User: An arginine on a helix of the target, a DUF2218 domain-containing protein from Actinoalloteichus, sits among several loops of an antibody Fv. How is it held?

Target sequence: MTELISDHGGHESRAFVPTHRAARYAKQLTNHFGHRVDAEWHEPVGTVRFGEGGVAVLTAEEGGLRMVATAPGSEGLATVERVVGDHLLKFATQDELRVEWVRTP

Starting heavy and light chains: VH: EVQLQQSGPELVKPGASVKMSCKASGYTSDIDESHWVKQKPGQGLEWIGFIDIDDIIFKYNEKFKGKATLTSDKSSSTAYMELSSLTSKDSAVYYCARYEWGPNSRFYWGQGTTLTVSS VL: DVLMTQTPLSLPVSLGDQASISCRSSQSLVDSDGNTWLEWYLQKPGQSPKLLIYKASNRASGVPDRFSGSGSGTDFTLKISRVEAEDLGVYYCFQTLQAPFTFGGGTKLEIK

The predicted pose of the binder on its target:
């Protein structure tokens, strides 16, 4: 289980995206967000902080990209899921990635 | 192609607030961000800030914190900027610039909204 | 904040001349992937800014090939090989590497 900053998290969602390019995508996506918000890349982990809107943690694992989103509320969490997933797909034009988020109880 | 239509000119008194709009049409939901830029008559361009279409990614130029408030309405493809506590220094043309992420990252500019603050 | 300095402030030309406009940033505009986040705009009187060049050297769609951008790091140049009447106006450089995003002070291209 990936630990997230609890100051944003009553609500959590996880996705695992199978790909052999997990490290490339995690780095590219983290650095891309870093042009806009506070983001840090420390291989194999990228952390993207949307201020009070939530946090996304991107971990390159063997076989795929693990993504963990947290936010203060259910609607905020849905927003983080959408923003992270949609931007990943913009980088992954060579792959047919599918992002399926599973909310953590 | 994306087309941006900004709200019409505003003539207001000092101390008032104004809310401008920037509506996108003729294009898909690929626009990711709405940026706002100030230009006083005969002067250069000054970036105010941006907000994304989901209202989760935003940044303000420090000079405009407390002056400008940016919001976005994804369902109507419309971005808004509210300017508060207006003074004559706020008289300017305000541009919206909508930004698309991706390989052809670029800004699409509105026609500008002229704000005149006069007693 | 990244300071953007343009020179000259005014550039008088004759039609058909070559024009060269300089922009300098207070820090490198190159990201970790080697992309340079510098754009050039033309603003004609009464109009909104129009994108000419992105990522320092790439012409935007529909921009004539007489426009070229060059430079890397902190020093950038916009060149117009043969100035036409439609090229007159104010040119701005613009950095989008990091917020607050900042414009240069502008260069007015005008007829001698």
């Amino acid at each position: 289980m990936t630990e997230l900053i609890s100051d944003h998290g009553g609500h959590e969602s996880r996705a695992f995206v199978p790909t052999h390019r997990a490290a490339r995508y995690a780095k590219q996506l983290t650095n891309h967000f870093g042009h806009r918000v506070d983001a840090e890349w420390h291989e194999p982990v990228g952390t993207v902080r949307f201020g009070e809107g939530g946090v996304a943690v991107l971990t390159a694992e063997e076989g795929g990209l693990r993504m963990v989103a947290t936010a203060p509320g259910s609607e905020g969490l849905a927003t983080v899921e959408r923003v992270v997933g949609d931007h990943l797909l913009k980088f992954a034009t060579q792959d047919e990635l599918r992002v399926e988020w599973v909310r953590t109880p | 192609e994306v087309q941006l239509q900004q709200s019409g000119p505003e003539l207001v008194k000092p101390g008032a607030s104004v809310k401008m709009s920037c509506k996108a049409s003729g294009y898909t939901s690929d626009i990711d961000e709405s940026h706002w830029v100030k230009q006083k008559p005969g002067q250069g361009l000054e970036w105010i800030g941006f907000i994304d279409i989901d209202d989760i990614i935003f940044k303000y130029n420090e000079k405009f914190k407390g002056k400008a408030t940016l919001t976005s309405d994804k369902s109507s493809s419309t971005a808004y900027m509210e300017l508060s506590s207006l003074t004559s220094k706020d008289s300017a043309v305000y541009y919206c610039a909508r930004y698309e992420w991706g390989p052809n990252s670029r800004f699409y500019w509105g026609q500008g909204t002229t704000l005149t603050v006069s007693s | 904040d990244v300071l953007m300095t343009q020179t000259p402030l005014s550039l008088p030309v004759s039609l058909g001349d070559q024009a060269s406009i300089s922009c300098r940033s207070s820090q490198s505009l190159v990201d970790s992937d080697g992309n340079t986040w510098l754009e050039w705009y033309l603003q004609k009187p009464g109009q909104s800014p129009k994108l000419l060049i992105y990522k320092a050297s790439n012409r935007a769609s529909g921009v004539p090939d007489r426009f070229s951008g060059s430079g890397s790091g902190t020093d950038f140049t916009l060149k117009i090989s043969r100035v036409e009447a439609e090229d007159l106006g104010v040119y701005y450089c613009f950095q989008t590497l990091q917020a607050p995003f900042t414009f240069g002070g502008g260069t007015k291209l005008e007829i001698k």

Expert: That is target R36, numbering each chain sequentially. It forms a salt bridge with heavy E33 and rests against heavy F50 and light F101. Light CDR1 meets target N31 and H35, while heavy CDR2 covers a largely nonpolar patch around target F33, V37 and F50. These structures and the binding effects that follow are plausible, but they are computed, not measured.

User: What happens in the first trial, heavy E33V + heavy W101Q + light L97Q?

Expert: Predicted affinity decreases sharply, and the complex cannot be placed reliably. Valine cannot keep the salt bridge to target R36, and glutamine lacks the broad ring that lay against target H32, F33 and H87. Light L97 only grazed target H35. No single swap can be blamed.

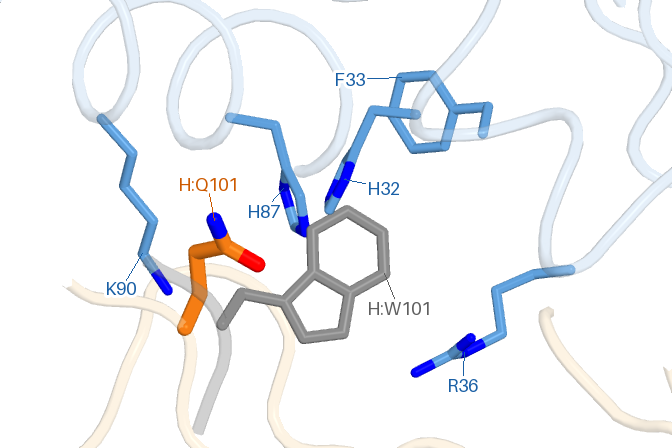
Heavy W101Q is overlaid on the earlier pose near target H32, F33 and H87, with the old side chain gray, the new one orange and target residues blue. These views use one predicted model apiece and draw its polar contacts as dashes; the text follows the consensus of the predictions, so the two can differ.

User: And heavy E33D + heavy Y99F + light N35D?

Expert: The set is predicted to impair binding, again with an uncertain pose. Aspartate keeps the charge but may be too short to reach target R36. Heavy Y99 only brushed that arginine and light N35 had no steady contact, though either swap could contribute.

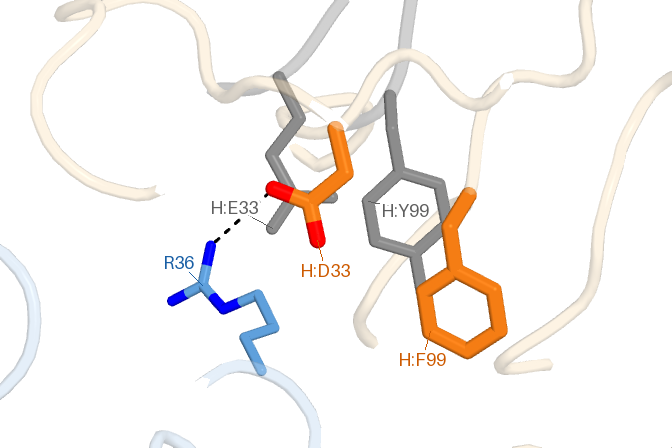
Heavy E33D and heavy Y99F are shown with target R36.

User: What about heavy F50L + heavy I57R in CDR2?

Expert: The pair is expected to reduce affinity greatly, and no dependable pose emerges. Leucine removes an aromatic face from target R36, while arginine brings charge where isoleucine touched target F33, V37 and F50. Either could be costly.

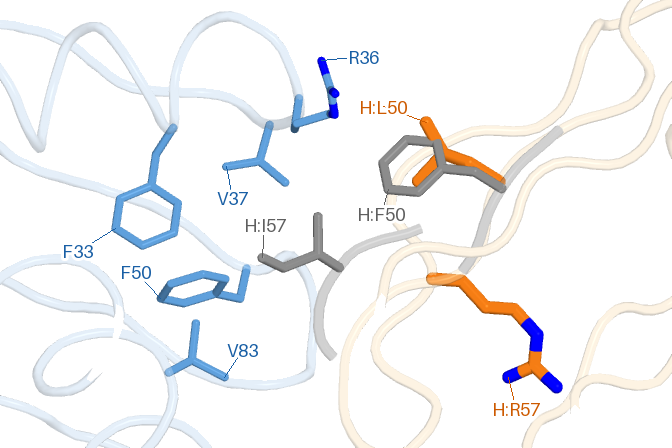
Heavy I57R and heavy F50L are overlaid on the earlier pose beside target F33, R36, V37 and F50.

User: How does light S32L fare?

Expert: It is predicted to improve binding and becomes the working design. Serine's hydrogen bond to target N31 goes, and leucine only skims target K27 and N31. However, light D31 and D33 now both hydrogen-bond to N31, so the benefit may come through the neighbors.

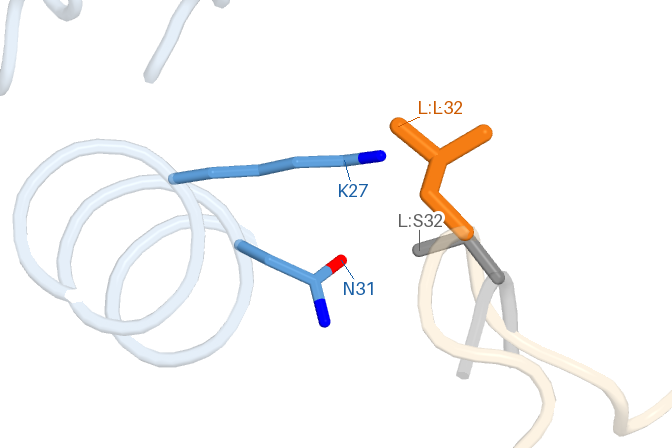
Light S32L is shown near target K27 and N31.

User: And next door, light D31T?

Expert: Predicted affinity decreases steeply. Aspartate hydrogen-bonded to target N31 and lay against both N31 and H35, whereas threonine hardly reaches H35. A backbone hydrogen bond between light A99 and target H35 also disappears, suggesting that the aspartate helps seat more than its own loop.

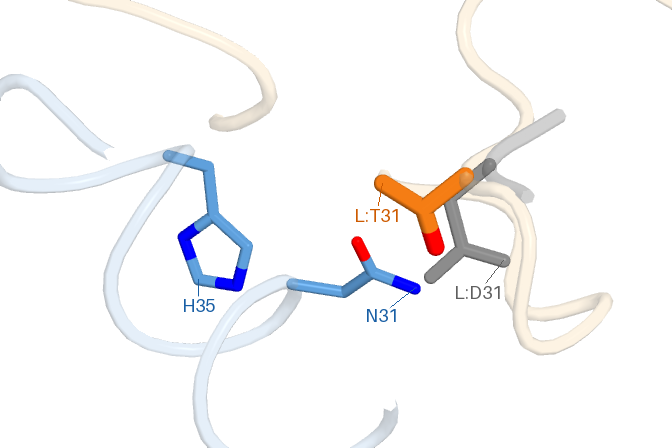
Light D31T is shown with target N31 and H35.

User: What does heavy F50Q do alone?

Expert: It is predicted to impair binding severely, leaving the pose unresolved. An aromatic ring makes a good resting surface for an arginine such as target R36, and flexible, polar glutamine is probably a poor substitute.

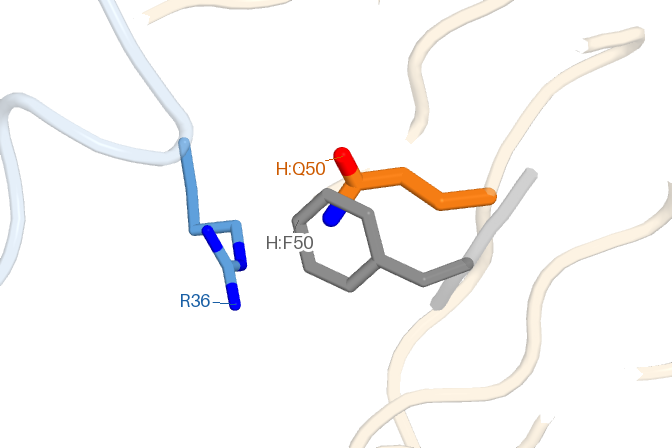
Heavy F50Q is shown beside target R36.

User: How about light F101Y, in CDR3?

Expert: Predicted affinity stays about level, so the working design keeps phenylalanine. Tyrosine trades packing on target R36 for a hydrogen bond to the backbone of target H35, apparently an even exchange.

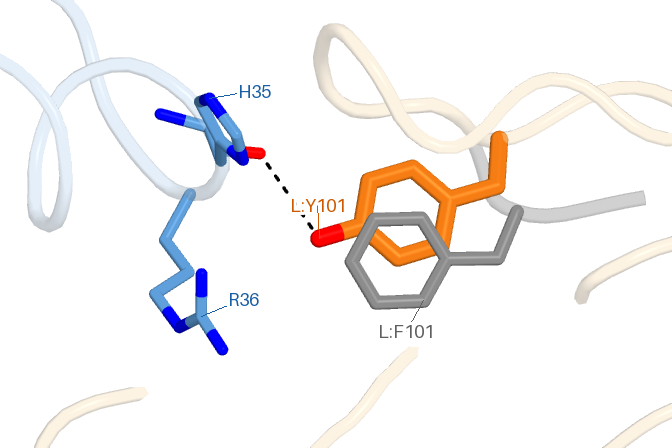
Light F101Y is shown with target H35 and R36.

User: What comes of light D31G?

Expert: This swap is expected to reduce affinity drastically, with no trustworthy pose. Glycine has no side chain to offer target N31 or H35 and may loosen the loop. Together with the threonine result, this points to a need for aspartate's shape and hydrogen bonding.

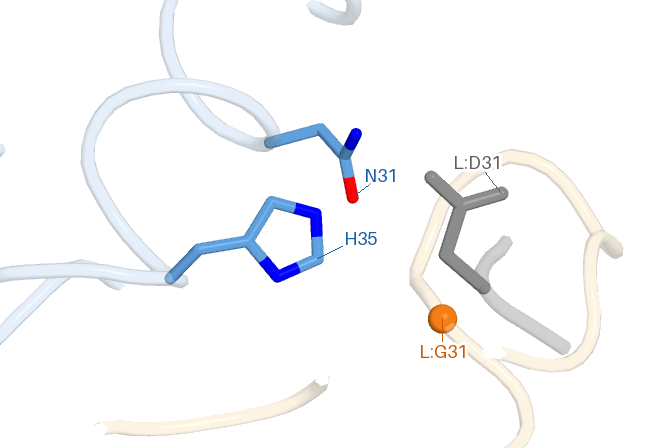
Light D31G is shown near target N31 and H35.

User: And heavy I56L?

Expert: Predicted affinity increases, and the swap is kept. In the working design, isoleucine packed only against target T79, while leucine also reaches target F50, V80 and V83. Branching farther from the backbone seems to suit this hydrophobic patch.

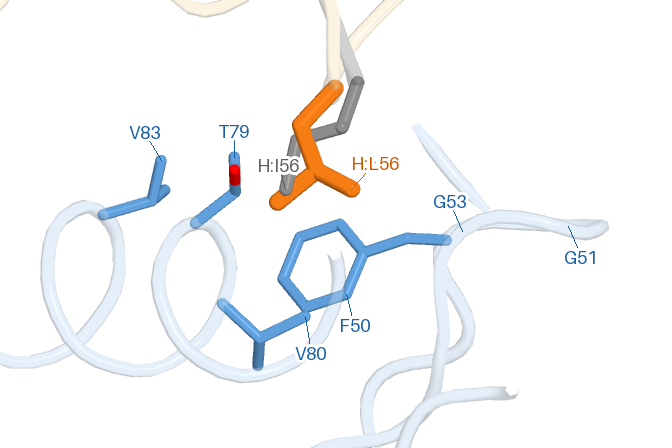
Heavy I56L is shown among target F50, T79, V80 and V83.

User: What about heavy Y99F by itself?

Expert: It is predicted to impair binding. Both rings merely brush target R36, so direct contacts explain little. Heavy L56 loses its packing on target V83, hinting that the tyrosine hydroxyl supports the fit indirectly.

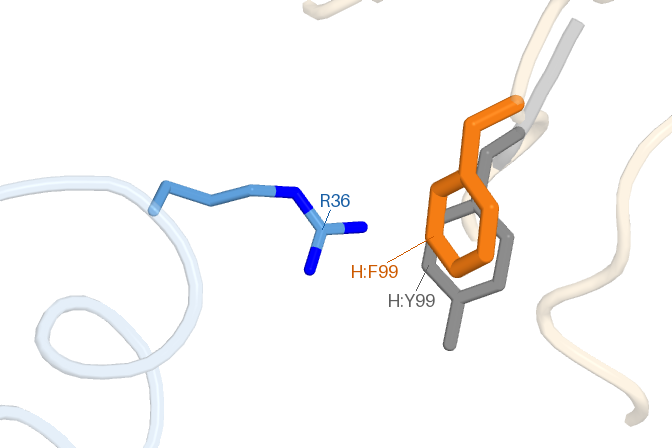
Heavy Y99F is shown near target R36.

User: And light F101I?

Expert: Predicted affinity decreases, even though heavy F58 picks up contact with target E52. Here phenylalanine only grazes target H35, and isoleucine only grazes R36. Since tyrosine was tolerated, an aromatic ring may help shape this part of the antibody.

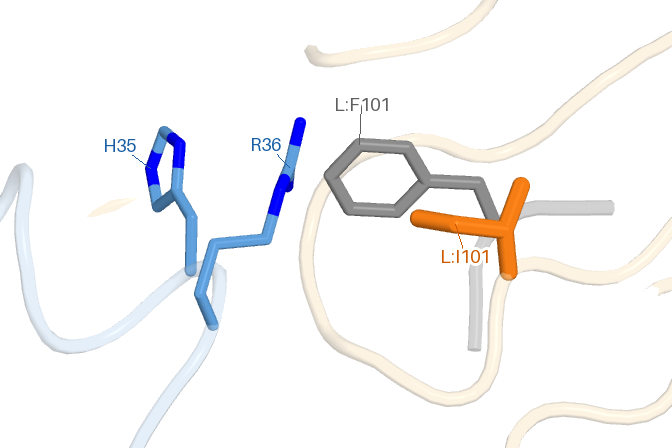
Light F101I is shown with target H35 and R36.

User: What if light L32S restores the original serine?

Expert: Binding is predicted to be about the same, and leucine stays. By now leucine lies against target N31 and W41, with a backbone hydrogen bond to N31, and serine offers just a hydrogen bond to N31. Heavy D32 gains a salt bridge to target K90, while heavy I31 loses contact with target D86, H87 and K90. Leucine's earlier advantage thus seems to depend on context.

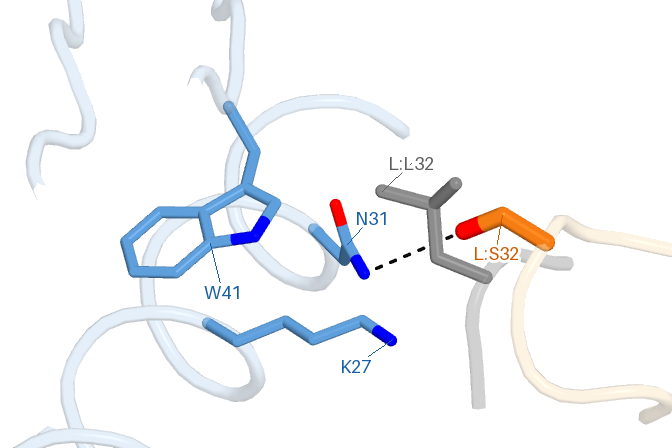
Light L32S is shown near target K27, N31 and W41.

User: How does heavy D30A + light T96N turn out?

Expert: The pair is expected to enhance affinity and is carried forward. Light T96 scarcely touched target H35, whereas asparagine hydrogen-bonds to R36. Heavy position 30 goes from no steady contact to brushing target K90. Heavy I57 gains packing on target V37, though light A99 loses its backbone bond to H35. The new bond to the arginine is a plausible cause, but neither swap is tested alone.

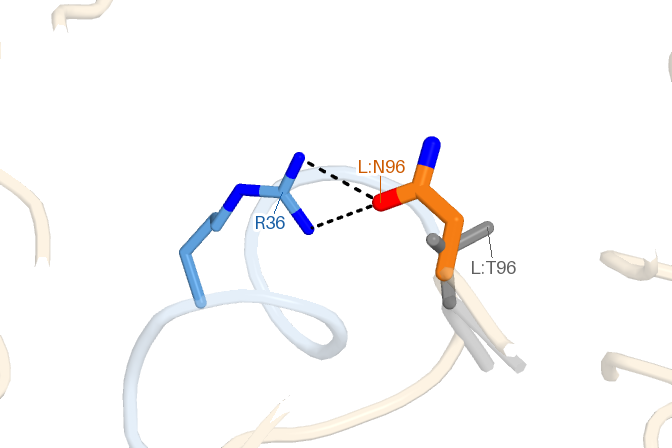
Light T96N is shown with target R36.

User: And light D33E + light L97H + light A99P?

Expert: Predicted affinity increases, and all three join the working design. The longer glutamate keeps a hydrogen bond to target N31 and packs against Q28 and N31. Histidine still rests on target H35, as leucine did, but adds side-chain and backbone hydrogen bonds to it. Proline lightly touches target H35 and R36. Light W37 also gains a hydrogen bond to H35, and light Q98 one to the target G34 backbone. The richer polar network may explain the gain, which belongs to the whole set.

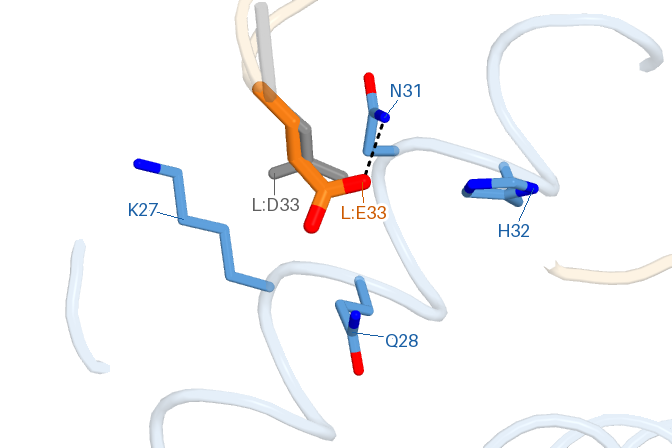
Light D33E is shown beside target K27, Q28, N31 and H32.

User: What about heavy S29D, in CDR1?

Expert: Little change in affinity is predicted, so serine remains. Both residues only skim target K90, and the added charge forms no salt bridge. Heavy W101's contact with target H87 and light Q98's bond to target G34 drop out without evident cost.

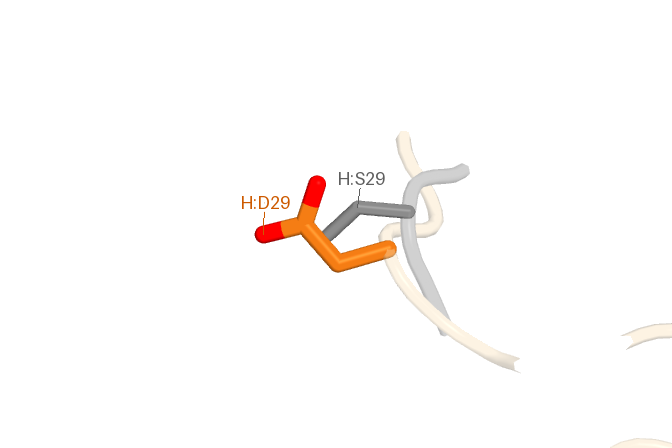
Heavy S29D is shown with no target residue close enough to draw.

User: And heavy E33T + heavy I57Y + heavy Y99M?

Expert: Together they are expected to reduce affinity. Threonine gives up the salt bridge to target R36, and methionine, like the tyrosine it replaces, hardly touches that arginine. Heavy Y57 keeps isoleucine's contacts and adds R36. Heavy D32 now pairs with R36 and hydrogen-bonds to target H32 and H87, but light N96 and F101 lose their hold on R36. Disruption around the arginine is a likely cause, though no swap is isolated.

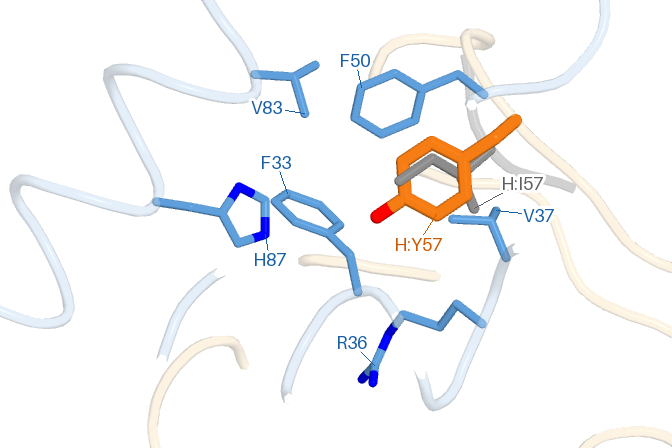
Heavy I57Y is shown among target F33, R36, V37 and F50.

User: How does heavy I57M do?

Expert: It is predicted to improve binding and is adopted. Methionine touches the same target F33, V37 and F50, while heavy W101 loses contact with target H87. The contacts do not explain the gain, but a flexible nonpolar chain may fit the patch more comfortably.

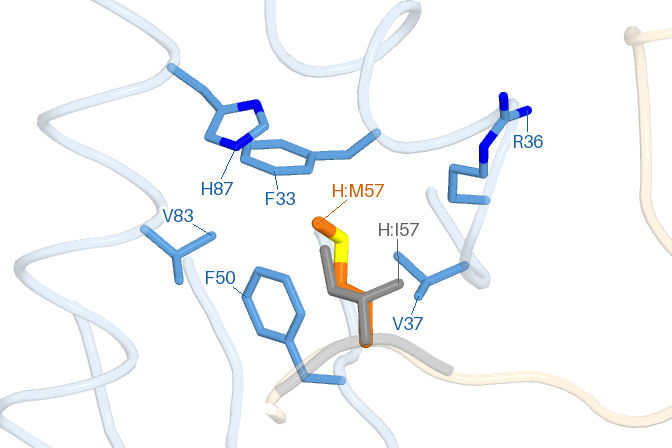
Heavy I57M is shown among target F33, R36, V37 and F50.

User: Which design comes out best, and what does this target want?

Expert: The best carries heavy D30A + I56L + I57M and light S32L + D33E + T96N + L97H + A99P. It has a confidently modelled interface and is predicted to bind far better than the start.

Final sequences: VH: EVQLQQSGPELVKPGASVKMSCKASGYTSAIDESHWVKQKPGQGLEWIGFIDIDDLMFKYNEKFKGKATLTSDKSSSTAYMELSSLTSKDSAVYYCARYEWGPNSRFYWGQGTTLTVSS VL: DVLMTQTPLSLPVSLGDQASISCRSSQSLVDLEGNTWLEWYLQKPGQSPKLLIYKASNRASGVPDRFSGSGSGTDFTLKISRVEAEDLGVYYCFQNHQPPFTFGGGTKLEIK

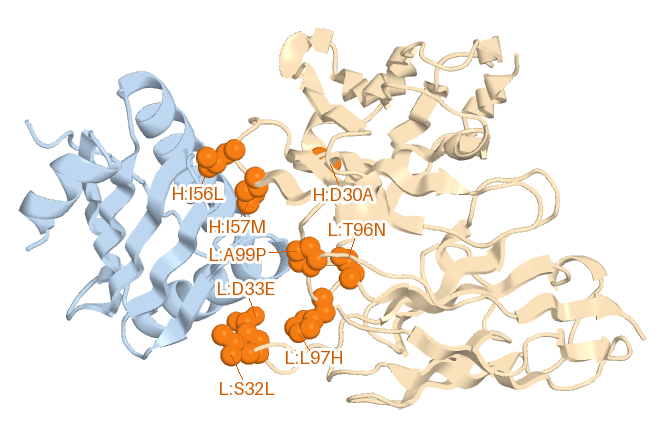
The final complex is shown with the target pale blue, the binder pale orange and the changed side chains as orange spheres.

The predictions favor surrounding target R36 with an acid at heavy E33, aromatic rings at heavy F50 and light F101, and a hydrogen-bonding partner at light N96. Target N31 and H35 suit polar partners, above all light D31, joined at H35 by light W37 and H97. The patch of target F33, V37, F50, V80 and V83 favors the nonpolar chains of heavy L56 and M57. Heavy W101 covers target H32, H35 and R36, and heavy D32 and D54 pair with target K90 and R82, though these three are never tested singly.

The predictions argue against threonine or glycine at light 31, glutamine at heavy 50, isoleucine at light 101 and removing the heavy Y99 hydroxyl. Replacing heavy E33 or putting arginine at heavy 57 also looks risky, although that evidence comes only from combined swaps.